User: How can a small helical protein grip a surface that mixes an exposed helix, a strand edge and an acidic loop? The target is an Smr domain-containing protein from an Acidobacteriota bacterium, and the binder is a 65-residue minibinder.

Target sequence: MKRDPGTTVKACIVCGNDIEDTEWQCPFCKSPQPSQATKGSFASPRKEQIRTVNLKEGLPVVEDALSSMRREISDARACRVKVLKLVHGYGSTGTGGKIKQAVQVELASMHLQGQIRMYVVGDDYAVSVAGQELRARYPELLRSRRQDFENRGITFVEL

Starting binder: SMSVEEYILEIIAAESDEEALRLFEAAYRLARREGRDLEAILERQGQGRFRRVMEEWRRRQRAAQ

In silico complex, binder last:
Amino acid sequence: MKRDPGTTVKACIVCGNDIEDTEWQCPFCKSPQPSQATKGSFASPRKEQIRTVNLKEGLPVVEDALSSMRREISDARACRVKVLKLVHGYGSTGTGGKIKQAVQVELASMHLQGQIRMYVVGDDYAVSVAGQELRARYPELLRSRRQDFENRGITFVEL
Amino acid sequence: SMSVEEYILEIIAAESDEEALRLFEAAYRLARREGRDLEAILERQGQGRFRRVMEEWRRRQRAAQ
Repeated sequence: MKRDPGTTVKACIVCGNDIEDTEWQCPFCKSPQPSQATKGSFASPRKEQIRTVNLKEGLPVVEDALSSMRREISDARACRVKVLKLVHGYGSTGTGGKIKQAVQVELASMHLQGQIRMYVVGDDYAVSVAGQELRARYPELLRSRRQDFENRGITFVEL
Repeated sequence: SMSVEEYILEIIAAESDEEALRLFEAAYRLARREGRDLEAILERQGQGRFRRVMEEWRRRQRAAQ
């Protein structure tokens, strides 16, 4: 195993799958990707009703992605955020499928313990009653429906 | 020694629909012994796998009559 093409990877900002860091468009979900020069500063939305969290930022191992999720849930409660959109990926590369499963197992556990009001996996978001009801409660979710519908790399959590 | 909740988490992690159905059956029997309504619990979960497992289990229950 001699060939190292110098390829580095990043997580797609929309679905969370591992992609080459030079990709301007995700090969999985077709979403455009920001350049390095523009990754700066859309940080101001930390107090909004709906918050997006990319659990794949920095390409973490599963345990670190879960630790990040727990911290982000705690912070979102403190900031009175109502809905988290968790980007975790689903792909056949890297740890995307393992993070997705671990996230969804932990969210199910939290829900069973009454720690979150509900969650809906991206695979079911568009067509399920749970997804439809979430969008009825928070109409702002419709602004991103093109990115969210059919997106197997995200999960929504209502706090 | 597995709880109903632990069975539910195992259903999410199951690698096949047959394994998920087997785990569901075990969870269902345990929930009944505890006086709990497993189907109501699973209906509140935001995962389509639970709905598919419950629909298949219901189909088998009707066919057994």

Expert: It has to cover nonpolar side chains while giving partners to any polar groups it buries. All structures and outcomes here are computed rather than measured.

At the start, the binder's Glu5, Ile8, Leu9 and Ile12 lie along the target helix bearing Val105, Ala108, Ser109 and Leu112. Binder residues 45 to 48 reach the target's His111, the strand residues Tyr119 and Val121, and Asp124 in the loop. Every residue numbered above 100 is the target's, and every replacement is in the binder. Each candidate is built on the best design so far, called the reference.

User: What's the verdict on glutamine 45 to histidine with glutamate 55 to arginine?

Expert: Favourable: predicted binding improves, and this becomes the reference. His45 keeps the loop glutamine's hydrogen bond to Tyr119 and loses the one to His111. It still rests against His111, Leu112 and Tyr119, and adds Ala108, so a flat ring may fill this spot better. Position 55 has no lasting target contact either way, but the unchanged Arg51 gains a salt bridge to Asp124. Neither replacement can take sole credit.

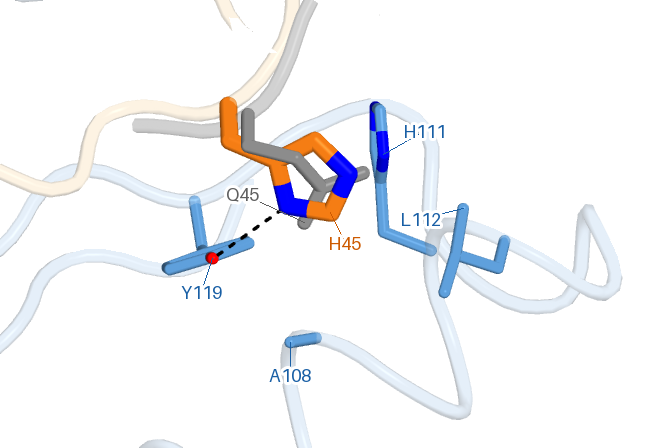
Glutamine 45 to histidine, with the old side chain gray, the new one orange, and the target's Ala108, His111, Leu112 and Tyr119 blue. These views use one predicted model apiece and draw its polar contacts as dashes; the description keeps to bonds found in a majority of the models.

User: Indicate whether glutamate 5 to threonine with isoleucine 12 to lysine raises, lowers or preserves binding.

Expert: It lowers predicted binding sharply, and the candidate cannot be placed reliably on the target. In the reference, Glu5 leans on Leu112, and Ile12 on Gln104 and Val105. A charge beside Val105 may be costly, and threonine may be too short to reach Leu112.

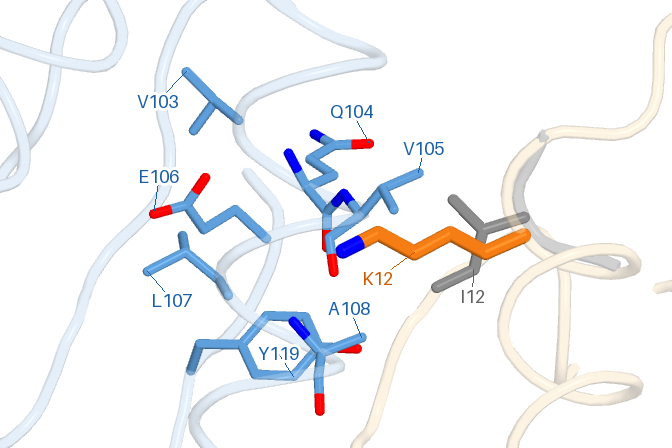
Isoleucine 12 to lysine, overlaid on the reference pose near Gln104, Val105 and Ala108.

User: Is the candidate with leucine 9 to isoleucine and isoleucine 41 to leucine a stronger or weaker binder than the reference?

Expert: Much weaker, by prediction. Leu9 covers Val105, Ala108 and Ser109, whereas Ile9 meets Ser109 and Leu112. Position 41 loses its faint touch on Leu112. Gln47 gains a hydrogen bond to Tyr119, but Gly46 loses its backbone bond to that residue. Both replacements merely move a branch point, which suggests that shape matters as well as greasiness.

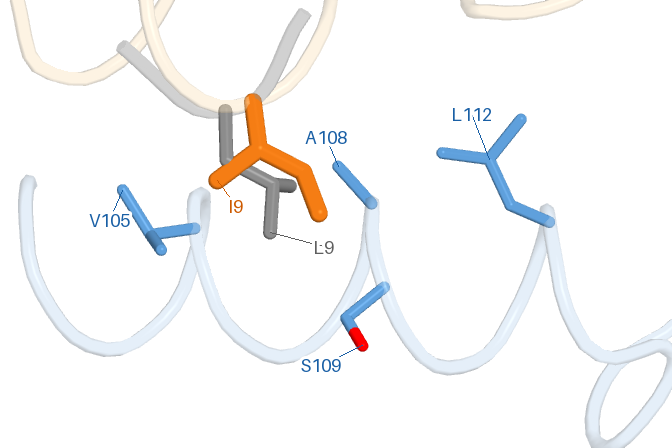
Leucine 9 to isoleucine, beside Val105, Ala108, Ser109 and Leu112.

User: Does arginine 44 to tyrosine with glutamine 47 to threonine weaken binding?

Expert: Yes, greatly, in the prediction, and no dependable arrangement emerges. Arg44 only grazes His111 in the reference, while Gln47 lies against Tyr119. Short, branched threonine may cover that ring poorly or bend the loop, though the new tyrosine could also be responsible.

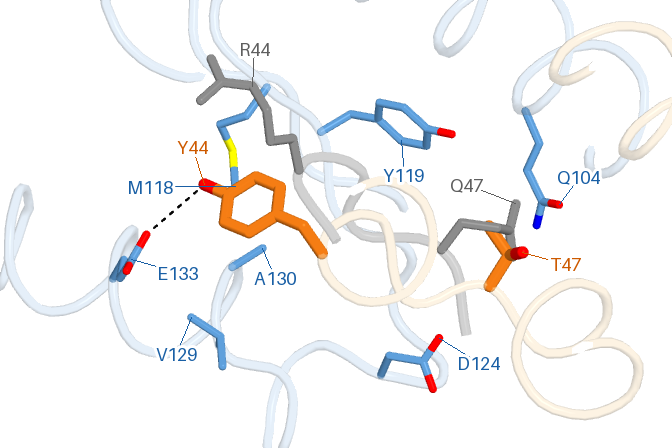
Arginine 44 to tyrosine and glutamine 47 to threonine, with target residues including Tyr119 and Asp124.

User: I'm deciding whether to order isoleucine 8 to valine with histidine 45 to arginine. Does it bind better or worse than the reference?

Expert: Far worse, as computed, with no trustworthy placement. Ile8 and His45 both touch Leu112 in the reference. Valine would shorten one contact, and arginine would put a long, charged chain where a compact ring fits and hydrogen-bonds to Tyr119.

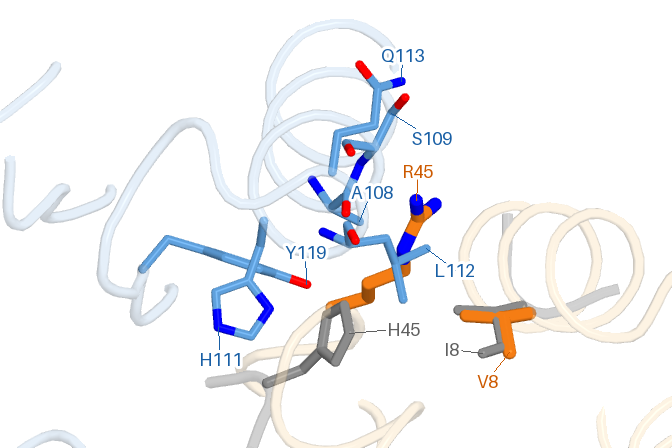
Histidine 45 to arginine and isoleucine 8 to valine, overlaid on the reference pose near His111, Leu112 and Tyr119.

User: What's the verdict on isoleucine 41 to valine with glycine 48 to asparagine?

Expert: Unfavourable, with weaker predicted binding. Val41 brushes Leu112 just as isoleucine does. Gly48 only skims Val121 and Asp124, while Asn48 presses against both and Asp123. The added contact doesn't explain the decline; perhaps a side chain crowds the start of this binder helix.

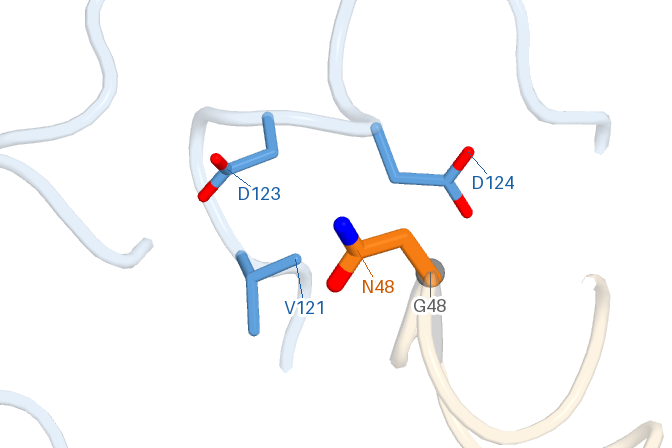
Glycine 48 to asparagine, beside Val121, Asp123 and Asp124.

User: Does leucine 9 to phenylalanine with glutamine 47 to glutamate raise, lower or preserve binding?

Expert: It lowers expected binding steeply, leaving the complex uncertain. Phenylalanine may be too bulky for leucine's seat on Val105, Ala108 and Ser109. Glutamate keeps the size of the glutamine against Tyr119 but brings negative charge toward an acidic region.

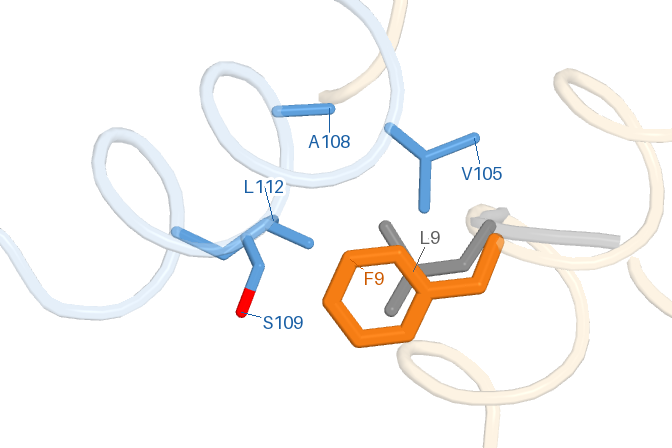
Leucine 9 to phenylalanine, overlaid on the reference pose near Val105, Ala108, Ser109 and Leu112.

User: With phenylalanine 50 to threonine and arginine 51 to methionine, is the candidate stronger or weaker?

Expert: It is predicted to be far weaker, without a settled binding position. Methionine cannot form Arg51's salt bridge to Asp124. Phe50 has only glancing contact with Tyr119, but removing its ring could loosen the binder's own fold.

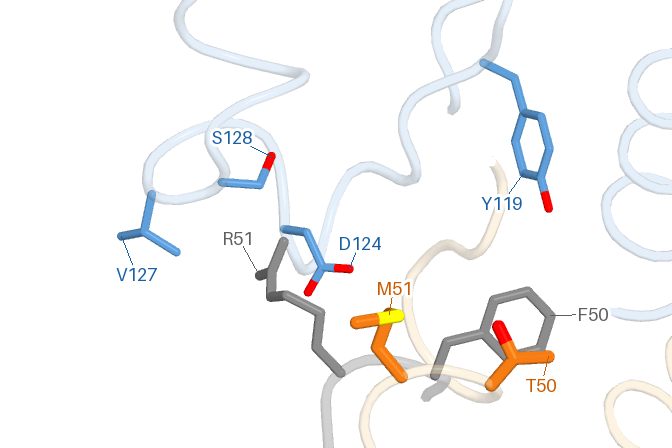
Arginine 51 to methionine and phenylalanine 50 to threonine, near Tyr119, Asp124, Val127 and Ser128.

User: Does leucine 9 to threonine with arginine 51 to glutamate weaken binding?

Expert: Yes, the predicted loss is large, and no reliable complex forms. Threonine offers less nonpolar surface to Val105 and Ala108, and glutamate would turn the attraction to Asp124 into repulsion. Both ends of the interface probably suffer.

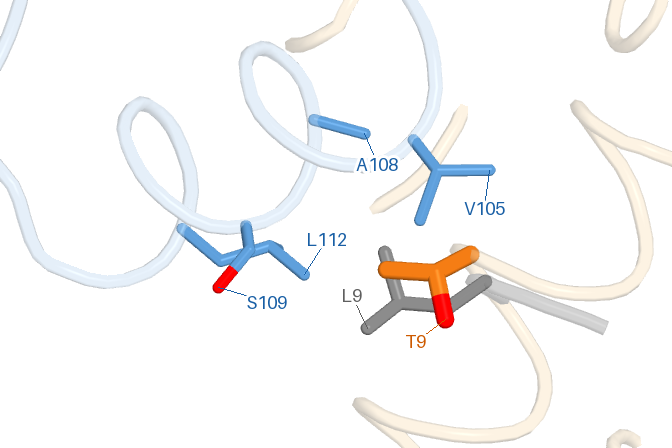
Leucine 9 to threonine, beside Val105, Ala108, Ser109 and Leu112.

User: Suppose I order isoleucine 11 to methionine with isoleucine 12 to alanine. Better or worse than the reference?

Expert: Better; predicted binding improves, and this is the new reference. Position 11 stays clear of the target. Ile12 sits against Gln104 and Val105, whereas Ala12 just brushes Gln101 and Val105, and Gln47 gains a hydrogen bond to Tyr119. A smaller side chain may let the binder settle differently, although Met11 could contribute indirectly.

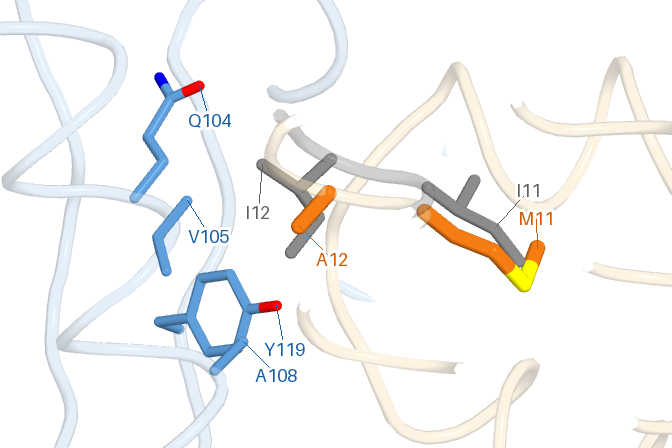
Isoleucine 12 to alanine and isoleucine 11 to methionine, near Gln104, Val105, Ala108 and Tyr119.

User: What's the verdict on glutamate 5 to glutamine with glycine 46 to alanine?

Expert: Strongly unfavourable for predicted binding, with the placement unresolved. Glutamine could plausibly keep Glu5's contact with Leu112, so suspicion falls on position 46. Gly46 makes backbone-to-backbone hydrogen bonds with Tyr119 and Val121, and even a methyl group may obstruct that close approach.

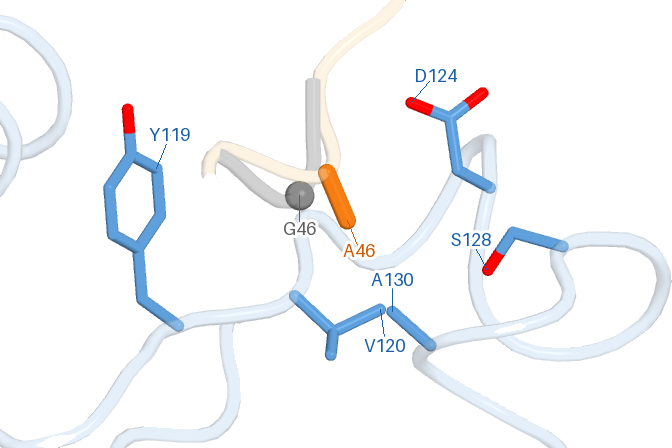
Glycine 46 to alanine, near Tyr119, Val120 and Asp124.

User: Indicate whether leucine 9 to arginine with arginine 51 to histidine raises, lowers or preserves binding.

Expert: It lowers it heavily in the prediction, and the binder finds no convincing position. Leu9 lies on Ala108, Ser109 and Leu112 in this reference, a patch with no acidic partner for arginine. Histidine is shorter than Arg51 and mostly neutral, so it is a poor match for Asp124.

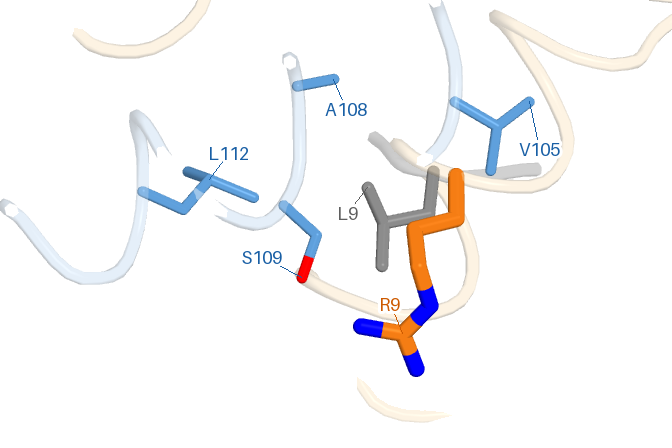
Leucine 9 to arginine, beside Val105, Ala108, Ser109 and Leu112.

User: Is alanine 12 to methionine with arginine 51 to histidine stronger or weaker than the reference?

Expert: Much weaker, as modelled. Met12 spreads over Gln104, Val105 and Ala108, where alanine makes only light contact, but His51 loses the salt bridge and holds no steady contact. Leu9's contact with Leu112 and Gln47's hydrogen bond to Tyr119 also vanish. Any benefit from methionine fails to offset the losses.

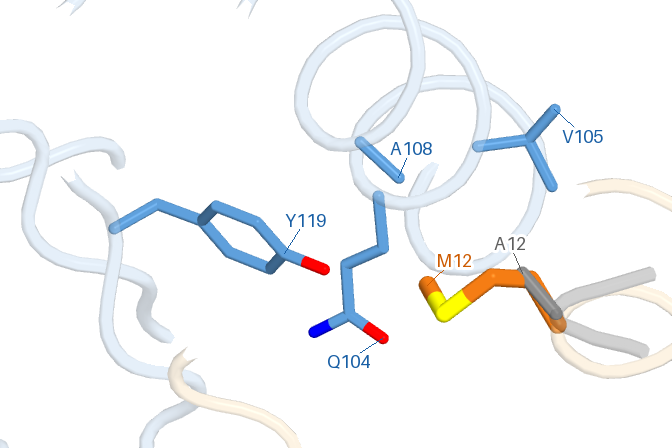
Alanine 12 to methionine, near Gln104, Val105, Ala108 and Tyr119.

User: Does arginine 44 to proline with glycine 48 to asparagine weaken binding?

Expert: Yes, predicted binding falls. Pro44 grazes His111 as arginine does, while Asn48 trades glycine's light touch on Val121 and Asp124 for firmer contact with Asp123 and Asp124. Both candidates with Asn48 decline, which points toward the asparagine, though proline may also strain its helix.

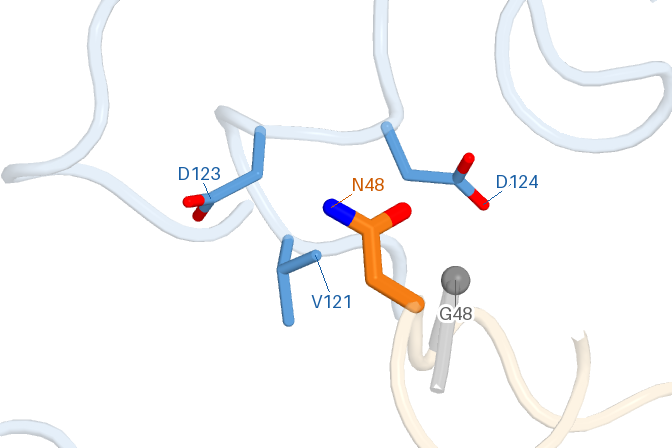
Glycine 48 to asparagine, with Val121, Asp123 and Asp124.

User: If I order alanine 14 to serine with arginine 51 to leucine, is binding better or worse?

Expert: Worse; expected binding drops a long way, and the docking is uncertain. Ala14 hardly reaches Gln101, and serine is a small change. The likelier cause is leucine, which leaves Asp124 without its positive partner.

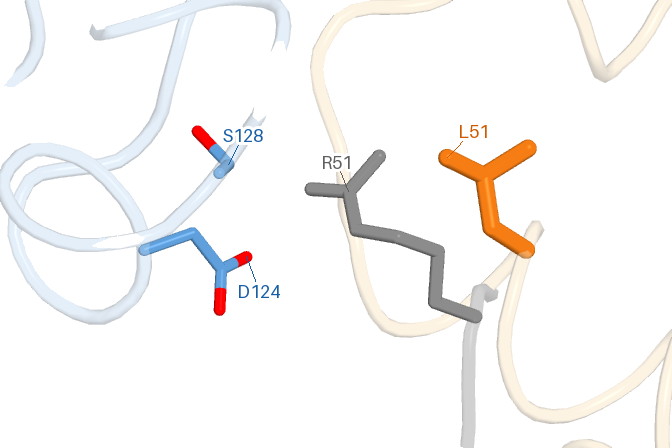
Arginine 51 to leucine, near Asp124 and Ser128.

User: What's the verdict on alanine 12 to valine with alanine 26 to glutamate?

Expert: Favourable: computed binding improves, and this candidate becomes the reference. Val12 turns alanine's light touch on Gln101 and Val105 into real packing against Gln104 and Val105, though Leu9 loses contact with Leu112. Valine may supply nonpolar cover with less bulk than the original isoleucine. Position 26 stays off the interface, but an indirect effect remains possible.

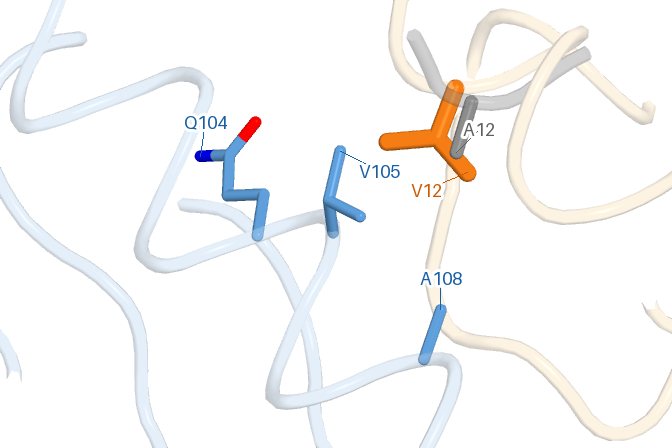
Alanine 12 to valine, beside Gln104, Val105 and Ala108.

User: Does glycine 46 to tryptophan with arginine 51 to asparagine raise, lower or preserve binding?

Expert: It lowers predicted binding severely. Trp46 lies against Ser128 and Ala130, and glycine's backbone bonds to Tyr119 and Val121 are gone, presumably because the ring cannot fit beside the strand. Asn51 gives up the salt bridge and finds no lasting substitute.

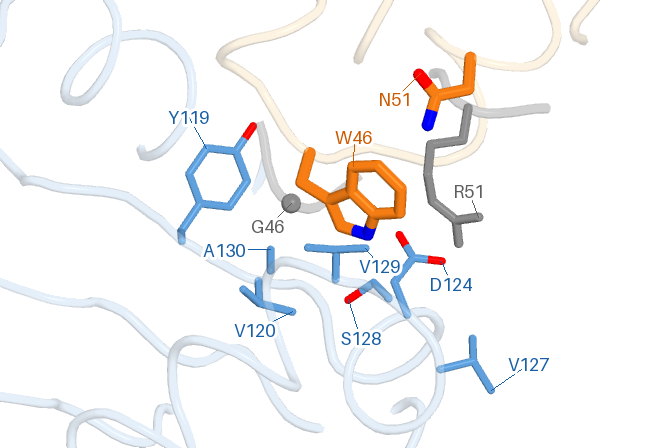
Glycine 46 to tryptophan and arginine 51 to asparagine, near Tyr119, Asp124, Ser128 and Ala130.

User: Is glutamate 5 to lysine with isoleucine 8 to methionine stronger or weaker than the reference?

Expert: Far weaker by prediction, with no credible placement. Both original residues rest on Leu112. Lysine reverses a charge and methionine swaps a branched side chain for a flexible one, but the contacts don't reveal which matters.

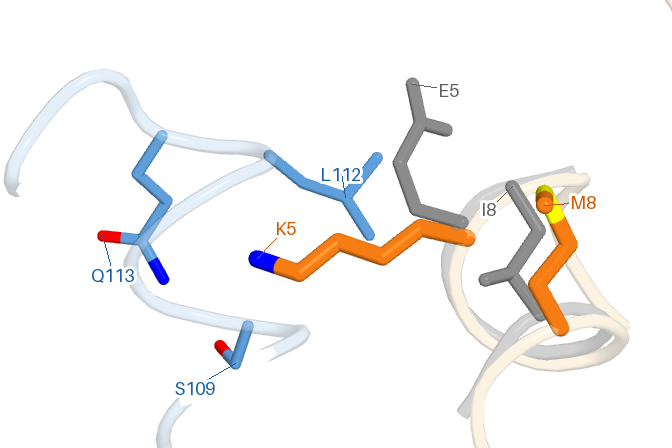
Glutamate 5 to lysine and isoleucine 8 to methionine, overlaid on the reference pose near Ser109, Leu112 and Gln113.

User: Does leucine 9 to arginine with arginine 44 to valine weaken binding?

Expert: Yes, the predicted drop is large, and the complex is ill-defined. Arginine would put charge on the Val105, Ala108 and Ser109 patch, and valine replaces a residue that only skims His111. Arg51 is retained here, which strengthens the case that Arg9 is itself harmful.

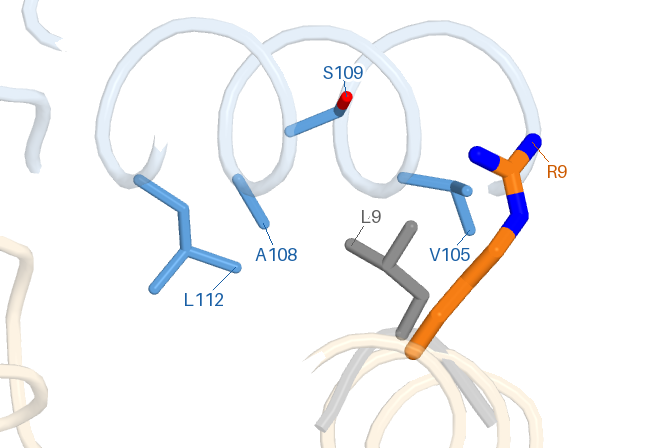
Leucine 9 to arginine, overlaid on the reference pose near Val105, Ala108, Ser109 and Leu112.

User: Which design comes out best overall, and what does this target want from a binder?

Expert: The best carries Met11, Val12, Glu26, His45 and Arg55. It is predicted to bind far better than the start, with a confidently modelled interface.

Final binder: SMSVEEYILEMVAAESDEEALRLFEEAYRLARREGRDLEAILERHGQGRFRRVMREWRRRQRAAQ

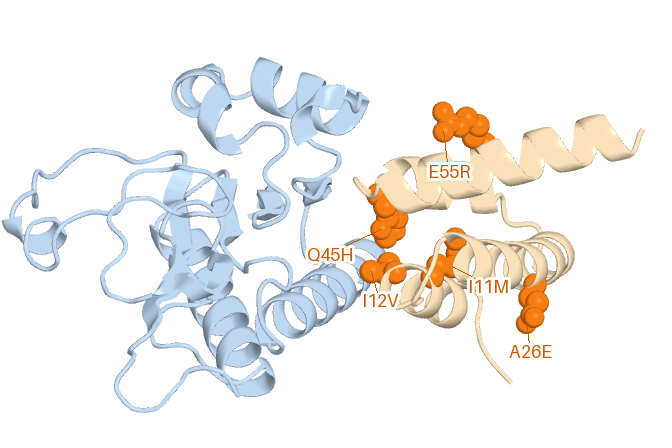
The whole final complex, with the target pale blue, the binder pale orange, and side chains that differ from the start as orange spheres.

Replacements come in pairs, so individual preferences are inferences. Along the target helix, the predictions favour Leu9 over Val105, Ala108 and Ser109, with Glu5 and Ile8 against Leu112. They favour a compact nonpolar residue such as valine at 12, beside which Ala13 gives a backbone hydrogen bond to Gln101.

At the strand, they favour His45 nestled among Ala108, His111, Leu112 and Tyr119, Gly46 pairing with the backbone of Tyr119 and Val121, and Gln47 against Tyr119. At the acidic loop, they favour Gly48, whose backbone bonds to Asp124, and the long, positive Arg51 for the salt bridge.

They disfavour charge, polarity or altered shape at 9, lysine at 12, arginine at 45, a side chain at 46, asparagine at 48 and loss of arginine at 51. Extra contact helps little if it comes at the cost of the backbone pairing or the salt bridge.